# Mutations in an antibody Fv modelled against a FeoA family protein from Hippea

The site on this FeoA family protein from Hippea posed a mixed chemical problem. An exposed, largely nonpolar loop lay beside a polar turn flanked by charged residues, so one antibody Fv had to cover greasy surface while supplying partners for any polar groups it buried. All structures and binding outcomes described here were predicted in silico from a model's scoring of the interface, and none was measured.

Target sequence: MKLTNGEVGKSYIVASIDGGCIAKDRILKLGIIPGSTITIKRKAPLRGPFMVEVNGSDVVLGRGIASKIAIVEIK

Starting design: VH: EVQLVESGGGLVQPGGSLRLSCAASGFTFSNHAIHWVRQAPGKGLEWVASIKPRYGTTYYADSVKGRFTISADTSKNTAYLQMNSLRAEDTAVYYCARLFGGSLLDYWGQGTLVTVSS VL: DIQMTQSPSSLSASVGDRVTITCRASQSGLIFAAWYQQKPGKAPKLLIYSNDYLQSGVPSRFSGSRSGTDFTLTISSLQPEDFATYYCQQYNRNPPTFGQGTKVEIK

Computed backbone of the complex, before any changes:
């Protein structure tokens, strides 16, 4: 599933990063890679941006970038 | 340039204590988790403990739970490892390393040697 | 806990050789591996992450791959500076765990 479908308060593992080289480079520069743990802290309403925790810090992601991040649940 | 410098290693008797320091520079300290990883002489790498300085969240390997305490002082850009009730099997070079992308360790210090011997 | 078992534990090779090191995870499922190089008296240096992503500044002769529970580091043409010990690490399952290391020696 995509990060945009994740639940606030839950943590996930990044399974893959979709999209072209430019999008992948932007996501990698935010410190998000396949194998990262990412926690959704906030979703702005009405298709607004996401606040997530990654690498021990909070990061704001637009929905466009968030839609390119595939996630799986941590068991 | 990102740098991590460990200090505080030395010779200690079994049952003794040491505090290791990991001084960080060249990056925003509170934005990265810090890990301690140790390497016994002639052996491989073993993760020991982690801290997220922004939140104060800590994690420990089962082999050190109850004996070791990791902490951080963000005003000094420094992480610490308090090691109590030391045993011979704790003898190792102790590295601190910076988290990147999950539990990856992209920058490492040079290490500090802890020897636990009578 | 996920155990990472490296093979071989050591190997001897000549400059120009293709070298392959394998790391096997003790469990199946979603696992991501990293590879580190360590020279005597030095700290480990990250080479490969997310199974096959090359860390910035690492020569393109290094590559990584995964097949099932086997993770592989390949050096396509060994150079004199590549003689070192190599470690794999799985990093997305708690606790993070390292392989026992593979020493690559000059023949």
């Amino acid at each position: 599933m995509k990060l945009t479908n994740g639940e606030v308060g839950k943590s996930y593992i990044v399974a893959s990063i979709d999209g072209g080289c430019i999008a992948k480079d932007r996501i990698l520069k935010l410190g998000i890679i396949p194998g990262s743990t990412i926690t959704i802290k906030r979703k702005a309403p009405l298709r607004g941006p996401f606040m997530v925790e990654v690498n021990g810090s909070d990061v704001v992601l637009g929905r466009g970038i968030a839609s390119k991040i595939a996630i799986v649940e941590i068991k | 340039e990102v740098q991590l410098v460990e200090s505080g290693g030395g010779l200690v008797q079994p049952g003794g204590s040491l505090r290791l320091s990991c001084a960080a520079s060249g990056f925003t300290f509170s934005n990265h988790a810090i890990h301690w990883v140790r390497q016994a002489p002639g052996k491989g790498l073993e993760w020991v403990a982690s801290i997220k300085p922004r939140y104060g969240t800590t994690y420990y390997a089962d082999s050190v739970k109850g004996r070791f305490t990791i902490s951080a002082d963000t005003s000094k850009n420094t992480a610490y490892l308090q090691m109590n009730s030391l045993r011979a099997e704790d003898t190792a070079v102790y590295y601190c390393a910076r988290l990147f992308g999950g539990s990856l360790l992209d920058y490492w210090g040079q290490g500090t040697l802890v020897t636990v011997s009578s | 806990d996920i155990q990472m078992t490296q093979s071989p534990s050591s190997l001897s090779a000549s400059v120009g050789d293709r070298v392959t090191i394998t790391c096997r995870a003790s469990q199946s499922g979603l696992i991501f591996a990293a590879w580190y190089q360590q020279k005597p008296g030095k700290a480990p240096k990250l080479l490969i992450y997310s199974n096959d992503y090359l860390q910035s500044g690492v020569p393109s002769r290094f590559s990584g791959s995964r097949s099932g529970t086997d993770f592989t580091l390949t050096i396509s043409s060994l150079q004199p500076e590549d003689f070192a010990t190599y470690y794999c690490q799985q990093y997305n399952r708690n606790p993070p765990t390292f392989g026992q290391g593979t020493k690559v020696e000059i023949k």

Residues were numbered sequentially along each chain rather than by an antibody convention. The starting light chain lay mainly over target Ile33, Pro34 and Gly35, while the heavy chain reached target Gly31, Ile33 and the stretch from Glu53 to Asp58. Each mutant was made from and compared with the incumbent, the leading design at that point.

## Light Phe32 to Ile

Light Phe32, in CDR-L1, rested against target Ala15, Pro34 and Gly35. With Ile there, the mutant scored below the starting design. Ile still reached Pro34 and Gly35 but lost Ala15, suggesting that a branched aliphatic group covered this patch less well than a flat ring.

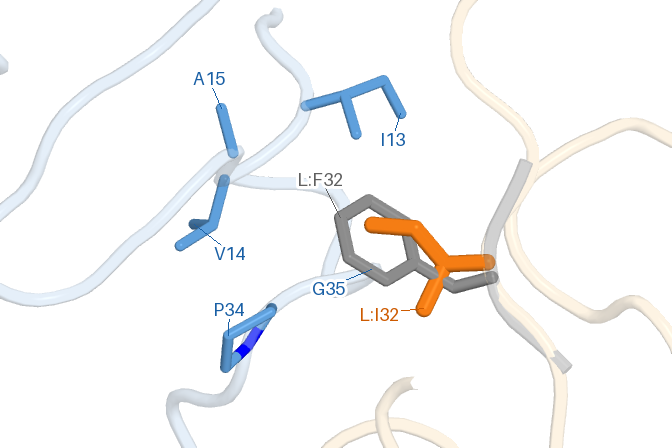
Light Phe32 to Ile near target Ala15, Pro34 and Gly35, with the old side chain in gray, the new one in orange and target residues in blue. Here and below, any dashes link polar atoms that lie close in one sampled model; a bond that most other predictions lack is treated as absent in the text.

## Heavy Asn31 to Lys, heavy Leu99 to Gln and light Phe32 to Trp

Heavy Asn31 hydrogen-bonded to target Ser57, heavy Leu99 lay against target Asn55, and light Phe32 covered target Ala15, Pro34 and Gly35. Predicted binding was stronger for the triple mutant, which became the incumbent. Lys31 touched Ser57 without the hydrogen bond, and Gln99 only grazed target Asn55 and Gly56. Trp32 kept Pro34 and Gly35 and exchanged Ala15 for target Ile13, which light Leu30 and Asn92 released. The broader ring may have suited this nonpolar surface, but no mutation could be credited individually.

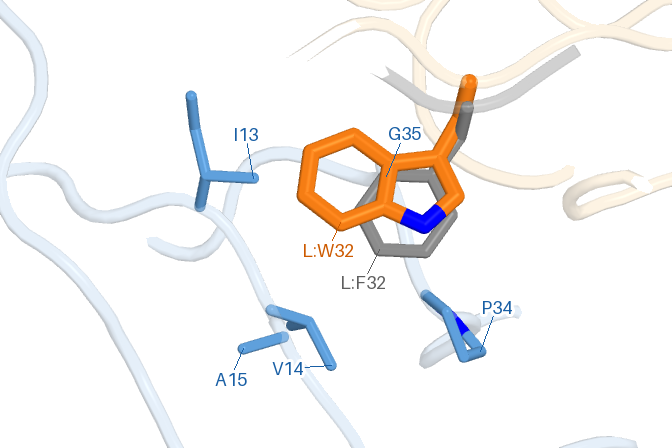
Light Phe32 to Trp beside target Ile13, Ala15, Pro34 and Gly35.

## Heavy Arg54 to Lys

Heavy Arg54, in CDR-H2, touched target Ser57 and formed a salt bridge with target Asp58. The Lys mutant scored about level with the incumbent, which was retained. Lys kept the salt bridge but not the Ser57 contact, so either positive side chain appeared adequate.

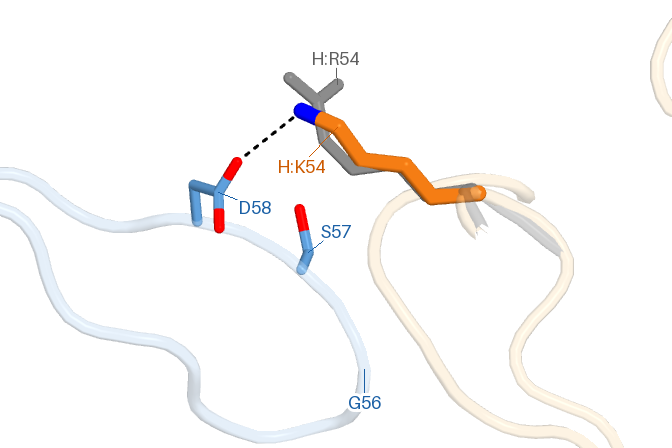
Heavy Arg54 to Lys beside target Ser57 and Asp58.

## Heavy Tyr55 to Phe, light Ser50 to Tyr and light Tyr53 to Lys

Heavy Tyr55 hydrogen-bonded to target Lys41 and Asp58 and lay across Glu53, Gly56 and Ser57. In CDR-L2, light Ser50 bonded to the backbone of target Pro34, and light Tyr53 contacted target Leu28 and Pro34. This mutant was far inferior by the score and could not be placed reliably on the target. Removing the heavy Tyr55 hydroxyl, crowding Pro34 or putting charge beside Leu28 could each have contributed.

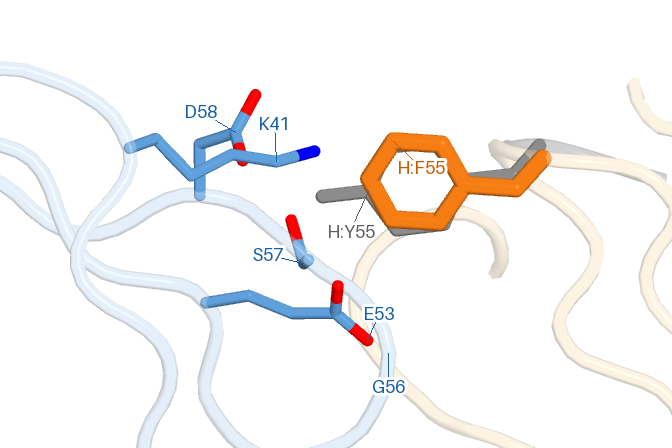
Heavy Tyr55 to Phe, laid onto the earlier design's pose, near target Lys41, Glu53 and Asp58.

## Light Pro95 to Ser

Light Pro95, in CDR-L3, had no persistent contact with the target. The Ser mutant was expected to be a much weaker binder. Ser made no lasting contact either, but heavy Arg54 and Tyr55 lost target Ser57, and heavy Phe100 lost target Ile33. Proline restricts the backbone, so it may have held a loop shape that helped position both chains.

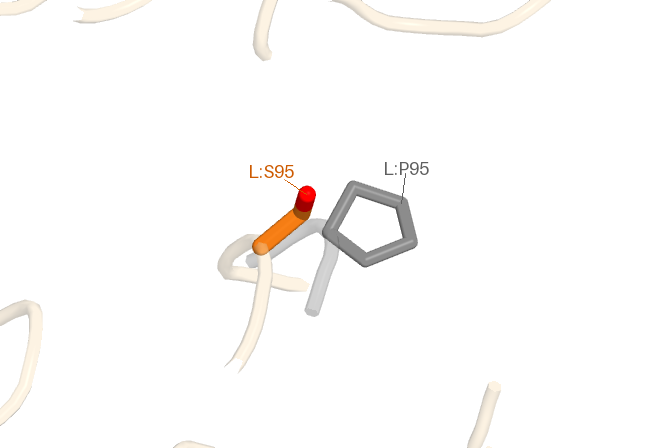
Light Pro95 to Ser, with no target residue near enough to be drawn.

## Light Leu30 to Phe

Light Leu30, in CDR-L1, only brushed target Val72 and Glu73. Predicted binding was weaker with Phe. The ring settled against Val72, while heavy Phe100 lost target Ile33. Added bulk at the rim may have shifted the Fv at the expense of a more central contact.

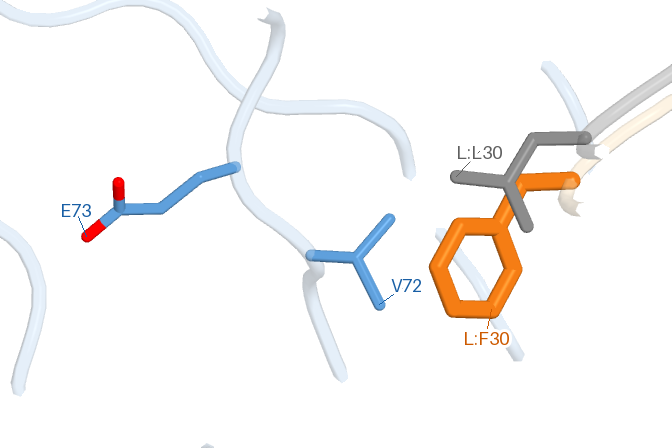
Light Leu30 to Phe beside target Val72 and Glu73.

## Heavy Gly102 to Gln

Heavy Gly102, in CDR-H3, made marginal contact with target Ser36. The Gln mutant scored far below the incumbent, and its position on the target was uncertain. Gln was probably too long for the space between the loop and the target.

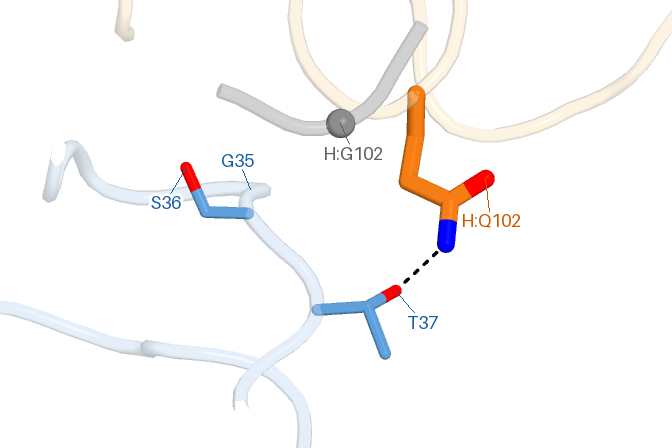
Heavy Gly102 to Gln near target Gly35, Ser36 and Thr37.

## Heavy Arg54 to His, heavy Tyr55 to Asp and light Asn92 to Arg

Heavy Arg54 and Tyr55 both engaged target Ser57 and Asp58, with Tyr55 also reaching Lys41, Glu53 and Gly56. Light Asn92, in CDR-L3, lay against target Gly35. Together the mutations made predicted binding much weaker. His54 and Asp55 held no consistent contact, and Arg92 merely skimmed target Ile13. Losing a positive charge and adding a negative one near target Glu53 and Asp58 was plausibly unfavorable, although the effects were not separated.

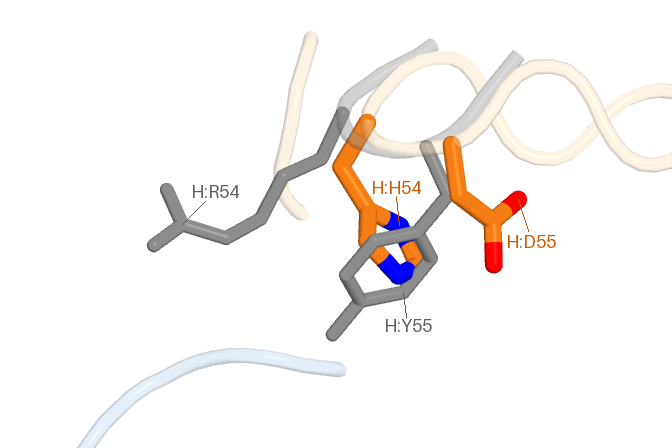
Heavy Tyr55 to Asp and heavy Arg54 to His, with the old binder laid onto the new pose and no target residue near enough to be drawn.

## Heavy Tyr55 to Val

Heavy Tyr55, whose hydroxyl linked target Lys41 and Asp58, was next replaced alone. The Val mutant was far inferior by the score. Val did not stay in contact, heavy Lys52 lost target Gly56 and its salt bridge to Glu53, and heavy Ala33 lost its backbone bond to target Asn55. The reach and polar tip of Tyr apparently steadied this whole side of the interface.

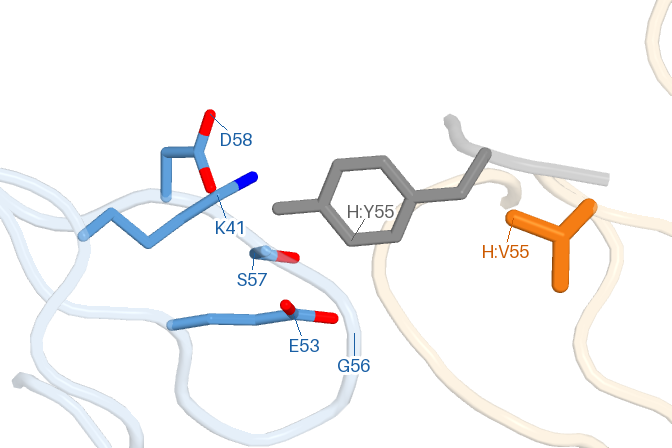
Heavy Tyr55 to Val near target Lys41, Glu53 and Asp58.

## Heavy Tyr55 to Ile, light Leu30 to Phe and light Ser50 to Tyr

Heavy Tyr55 bonded to target Lys41 and Asp58, light Leu30 skirted target Val72 and Glu73, and light Ser50 bonded to the target Pro34 backbone. This combination scored far below the incumbent and yielded no dependable binding geometry. Ile, like Val, lacked a ring and a hydroxyl, and light Phe30 had already been unfavorable alone. The share due to light Tyr50 remained unknown.

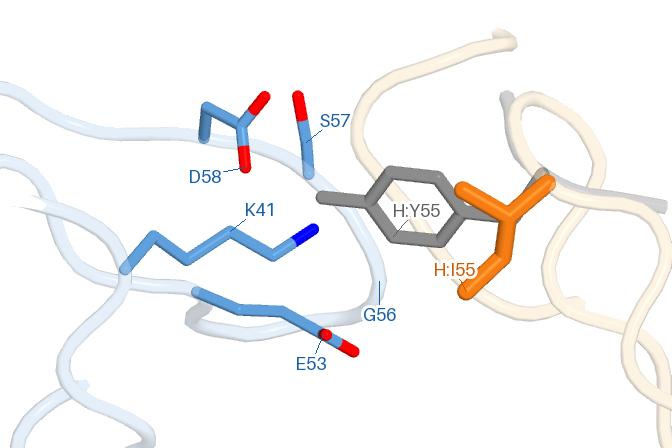
Heavy Tyr55 to Ile, laid onto the earlier design's pose, near target Lys41, Glu53 and Asp58.

## Heavy Gly102 to Asp, light Trp32 to Leu and light Tyr49 to His

Heavy Gly102 lay at the edge of target Ser36, light Trp32 covered target Ile13, Pro34 and Gly35, and the framework residue light Tyr49 met target Ile33. The mutant was expected to be a far weaker binder, and the model could not dock it with confidence. Burying a carboxylate and shrinking aromatic cover over the nonpolar loop were both possible causes.

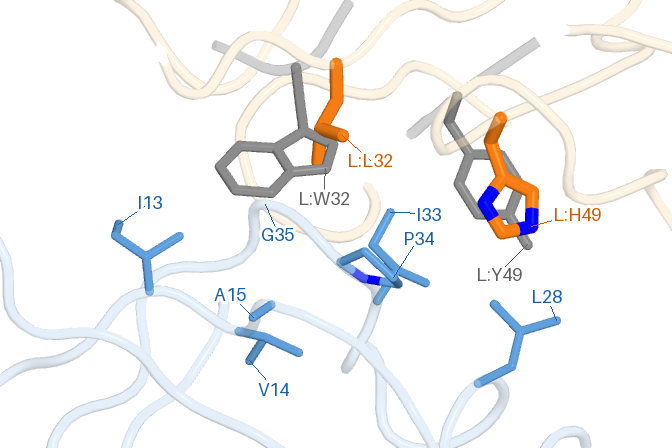
Light Trp32 to Leu and light Tyr49 to His near target Ile13, Ile33, Pro34 and Gly35.

## Heavy Phe100 to Leu

Heavy Phe100, in CDR-H3, lay over target Gly31 and Ile33. The Leu mutant was inferior by the score. Leu kept both contacts and added a hydrogen bond from its backbone to target Asn55. However, heavy Ala33 lost its bond to Asn55, and heavy Lys52 lost target Glu53 and Gly56, suggesting that the ring helped seat the heavy chain.

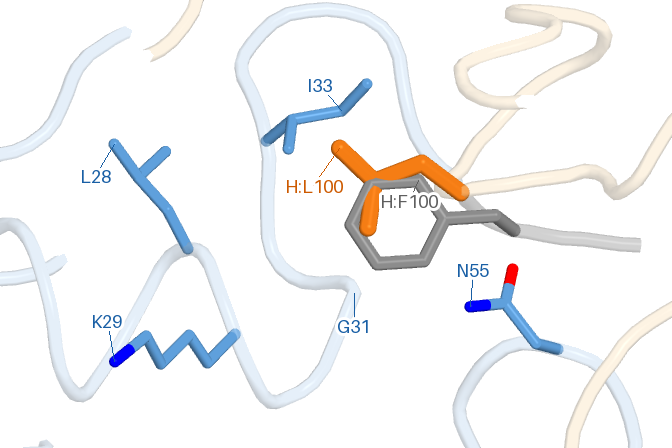
Heavy Phe100 to Leu near target Gly31, Ile33 and Asn55.

## Light Ile31 to Gly

Light Ile31, in CDR-L1, did not regularly touch the target. The Gly mutant scored above the incumbent and replaced it. Gly also stayed clear of the target, but contacts shifted elsewhere. The heavy Ser30 backbone bonded to target Ser57, heavy His32 met target Asn55, and heavy Tyr55 settled against target Asp58 while leaving Gly56. Heavy Lys31 lost target Ser57, and light Tyr91 lost target Ile33. A more flexible loop may have let the Fv reseat, though the contacts gave no direct explanation.

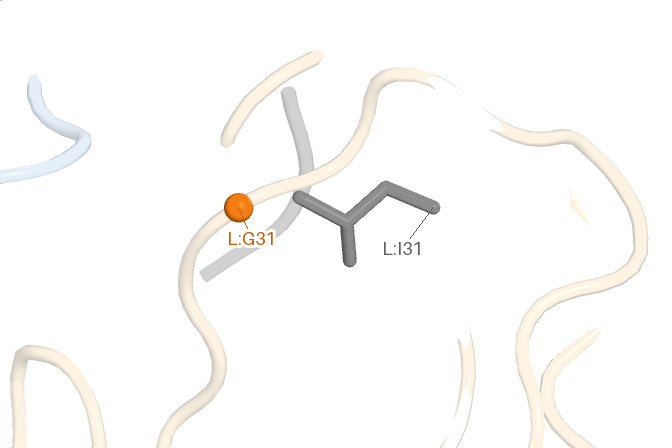
Light Ile31 to Gly, with no target residue near enough to be drawn.

## Heavy Gly102 to Ser

Heavy Gly102 now lightly touched target Ser36 and Thr37. The Ser mutant was superior by the score and was carried forward. Ser fitted against both residues, bonding to Ser36 through its backbone and side chain and to the backbone of Thr37. Heavy Gly101 also gained a backbone-to-backbone bond with target Asn55. A small, neutral hydroxyl seemed to satisfy these polar groups without the bulk of Gln or the charge of Asp.

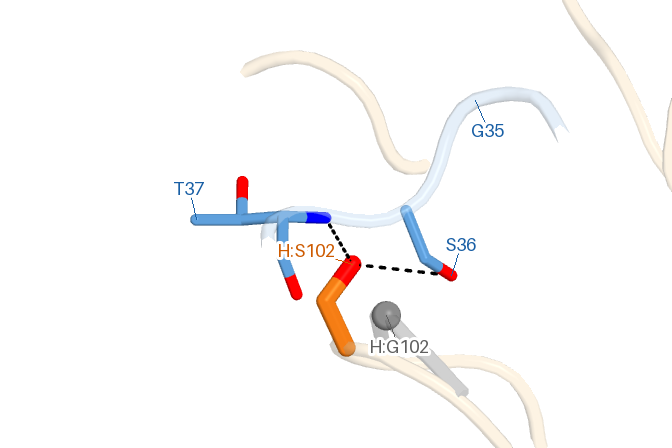
Heavy Gly102 to Ser beside target Ser36 and Thr37.

## Heavy Tyr55 to Asn

Heavy Tyr55 now bonded to target Lys41 and to both the side chain and backbone of Asp58, while resting against Glu53 and Ser57. Predicted binding was weaker with Asn, which formed no stable contact. Heavy Arg54 lost target Ser57 and its salt bridge to Asp58, and light Tyr53 lost a hydrogen bond to target Lys24. Polarity without the reach of the ring appeared insufficient.

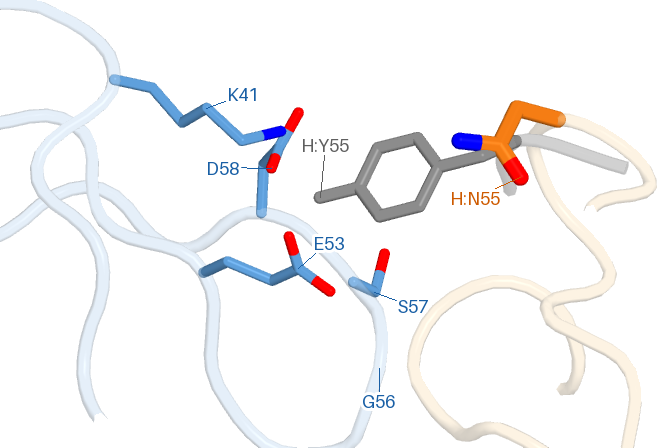
Heavy Tyr55 to Asn near target Lys41, Glu53 and Asp58.

## Heavy Arg54 to Phe, heavy Phe100 to Asp and light Tyr49 to His

Heavy Arg54 paired with target Asp58, heavy Phe100 covered target Gly31 and Ile33, and light Tyr49 also contacted Ile33. The mutant scored far below the incumbent, with no trustworthy placement. It gave up a salt bridge and brought polar groups to nonpolar Ile33, either of which could have been costly.

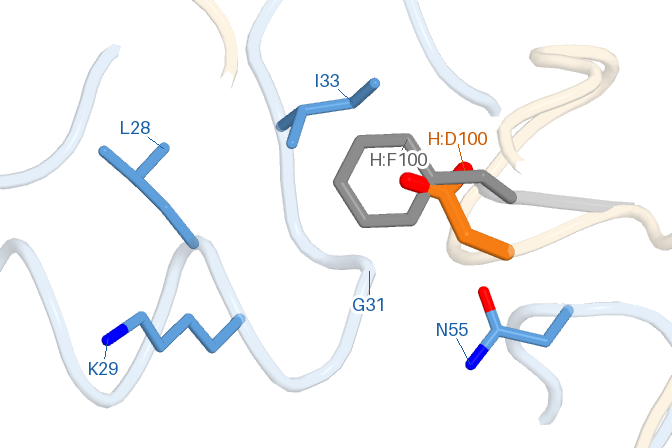
Heavy Phe100 to Asp, laid onto the earlier design's pose, near target Gly31 and Ile33.

## Heavy Gly101 to Ser

Heavy Gly101, in CDR-H3, used its backbone to bond with the side chain and backbone of target Asn55. The Ser mutant was expected to be a much weaker binder. Ser contacted target Gly31 and Ile33 and bonded to Asn55 and the Gly31 backbone, and the heavy Ser102 backbone also bonded to Asn55. However, heavy His32 and Ala33 lost Asn55, and heavy Ser30 lost target Ser57. Even this small side chain probably pushed CDR-H1 away from the target.

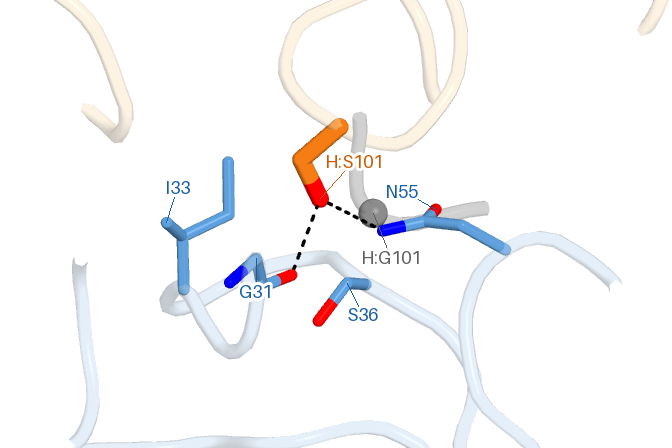
Heavy Gly101 to Ser near target Gly31, Ile33 and Asn55.

## The final design and the preferences of the site

The best design overall carried heavy Asn31 to Lys, Leu99 to Gln and Gly102 to Ser, with light Ile31 to Gly and Phe32 to Trp. It scored far above the starting design, and its interface was predicted with confidence.

Final design: VH: EVQLVESGGGLVQPGGSLRLSCAASGFTFSKHAIHWVRQAPGKGLEWVASIKPRYGTTYYADSVKGRFTISADTSKNTAYLQMNSLRAEDTAVYYCARQFGSSLLDYWGQGTLVTVSS VL: DIQMTQSPSSLSASVGDRVTITCRASQSGLGWAAWYQQKPGKAPKLLIYSNDYLQSGVPSRFSGSRSGTDFTLTISSLQPEDFATYYCQQYNRNPPTFGQGTKVEIK

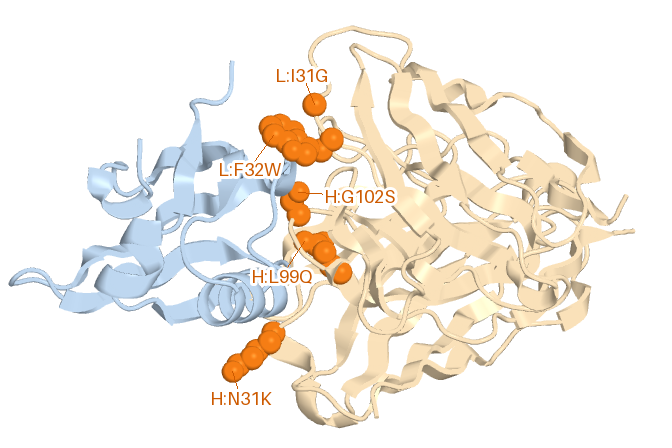
The whole final complex, with the target in pale blue, the binder in pale orange and side chains that differ from the start as orange spheres.

The predictions favored aromatic cover for the nonpolar surface: heavy Phe100 over target Gly31 and Ile33, and light Trp32 over target Ile13, Ala15, Pro34 and Gly35. Light Tyr49, Ser50, Tyr53 and Tyr91 completed that cover, with Ser50 and Tyr91 bonding to the Pro34 backbone, although none was tested alone.

On the polar side, they favored heavy Tyr55 reaching target Lys41 and Asp58, and Arg or Lys at heavy position 54 facing Asp58, alongside the salt bridge from heavy Lys52 to target Glu53. Between the two surfaces, they favored heavy Gly101 for backbone bonds to target Asn55 and heavy Ser102 for bonds to target Ser36 and Thr37. Outside direct contact, light Pro95 and Gly31 were preferred.

The predictions argued against trading the key aromatic rings for smaller groups, adding a side chain at heavy position 101, placing a long or possibly an acidic one at heavy position 102, and adding bulk at light position 30. A new local contact was not enough when it came with losses elsewhere in the interface.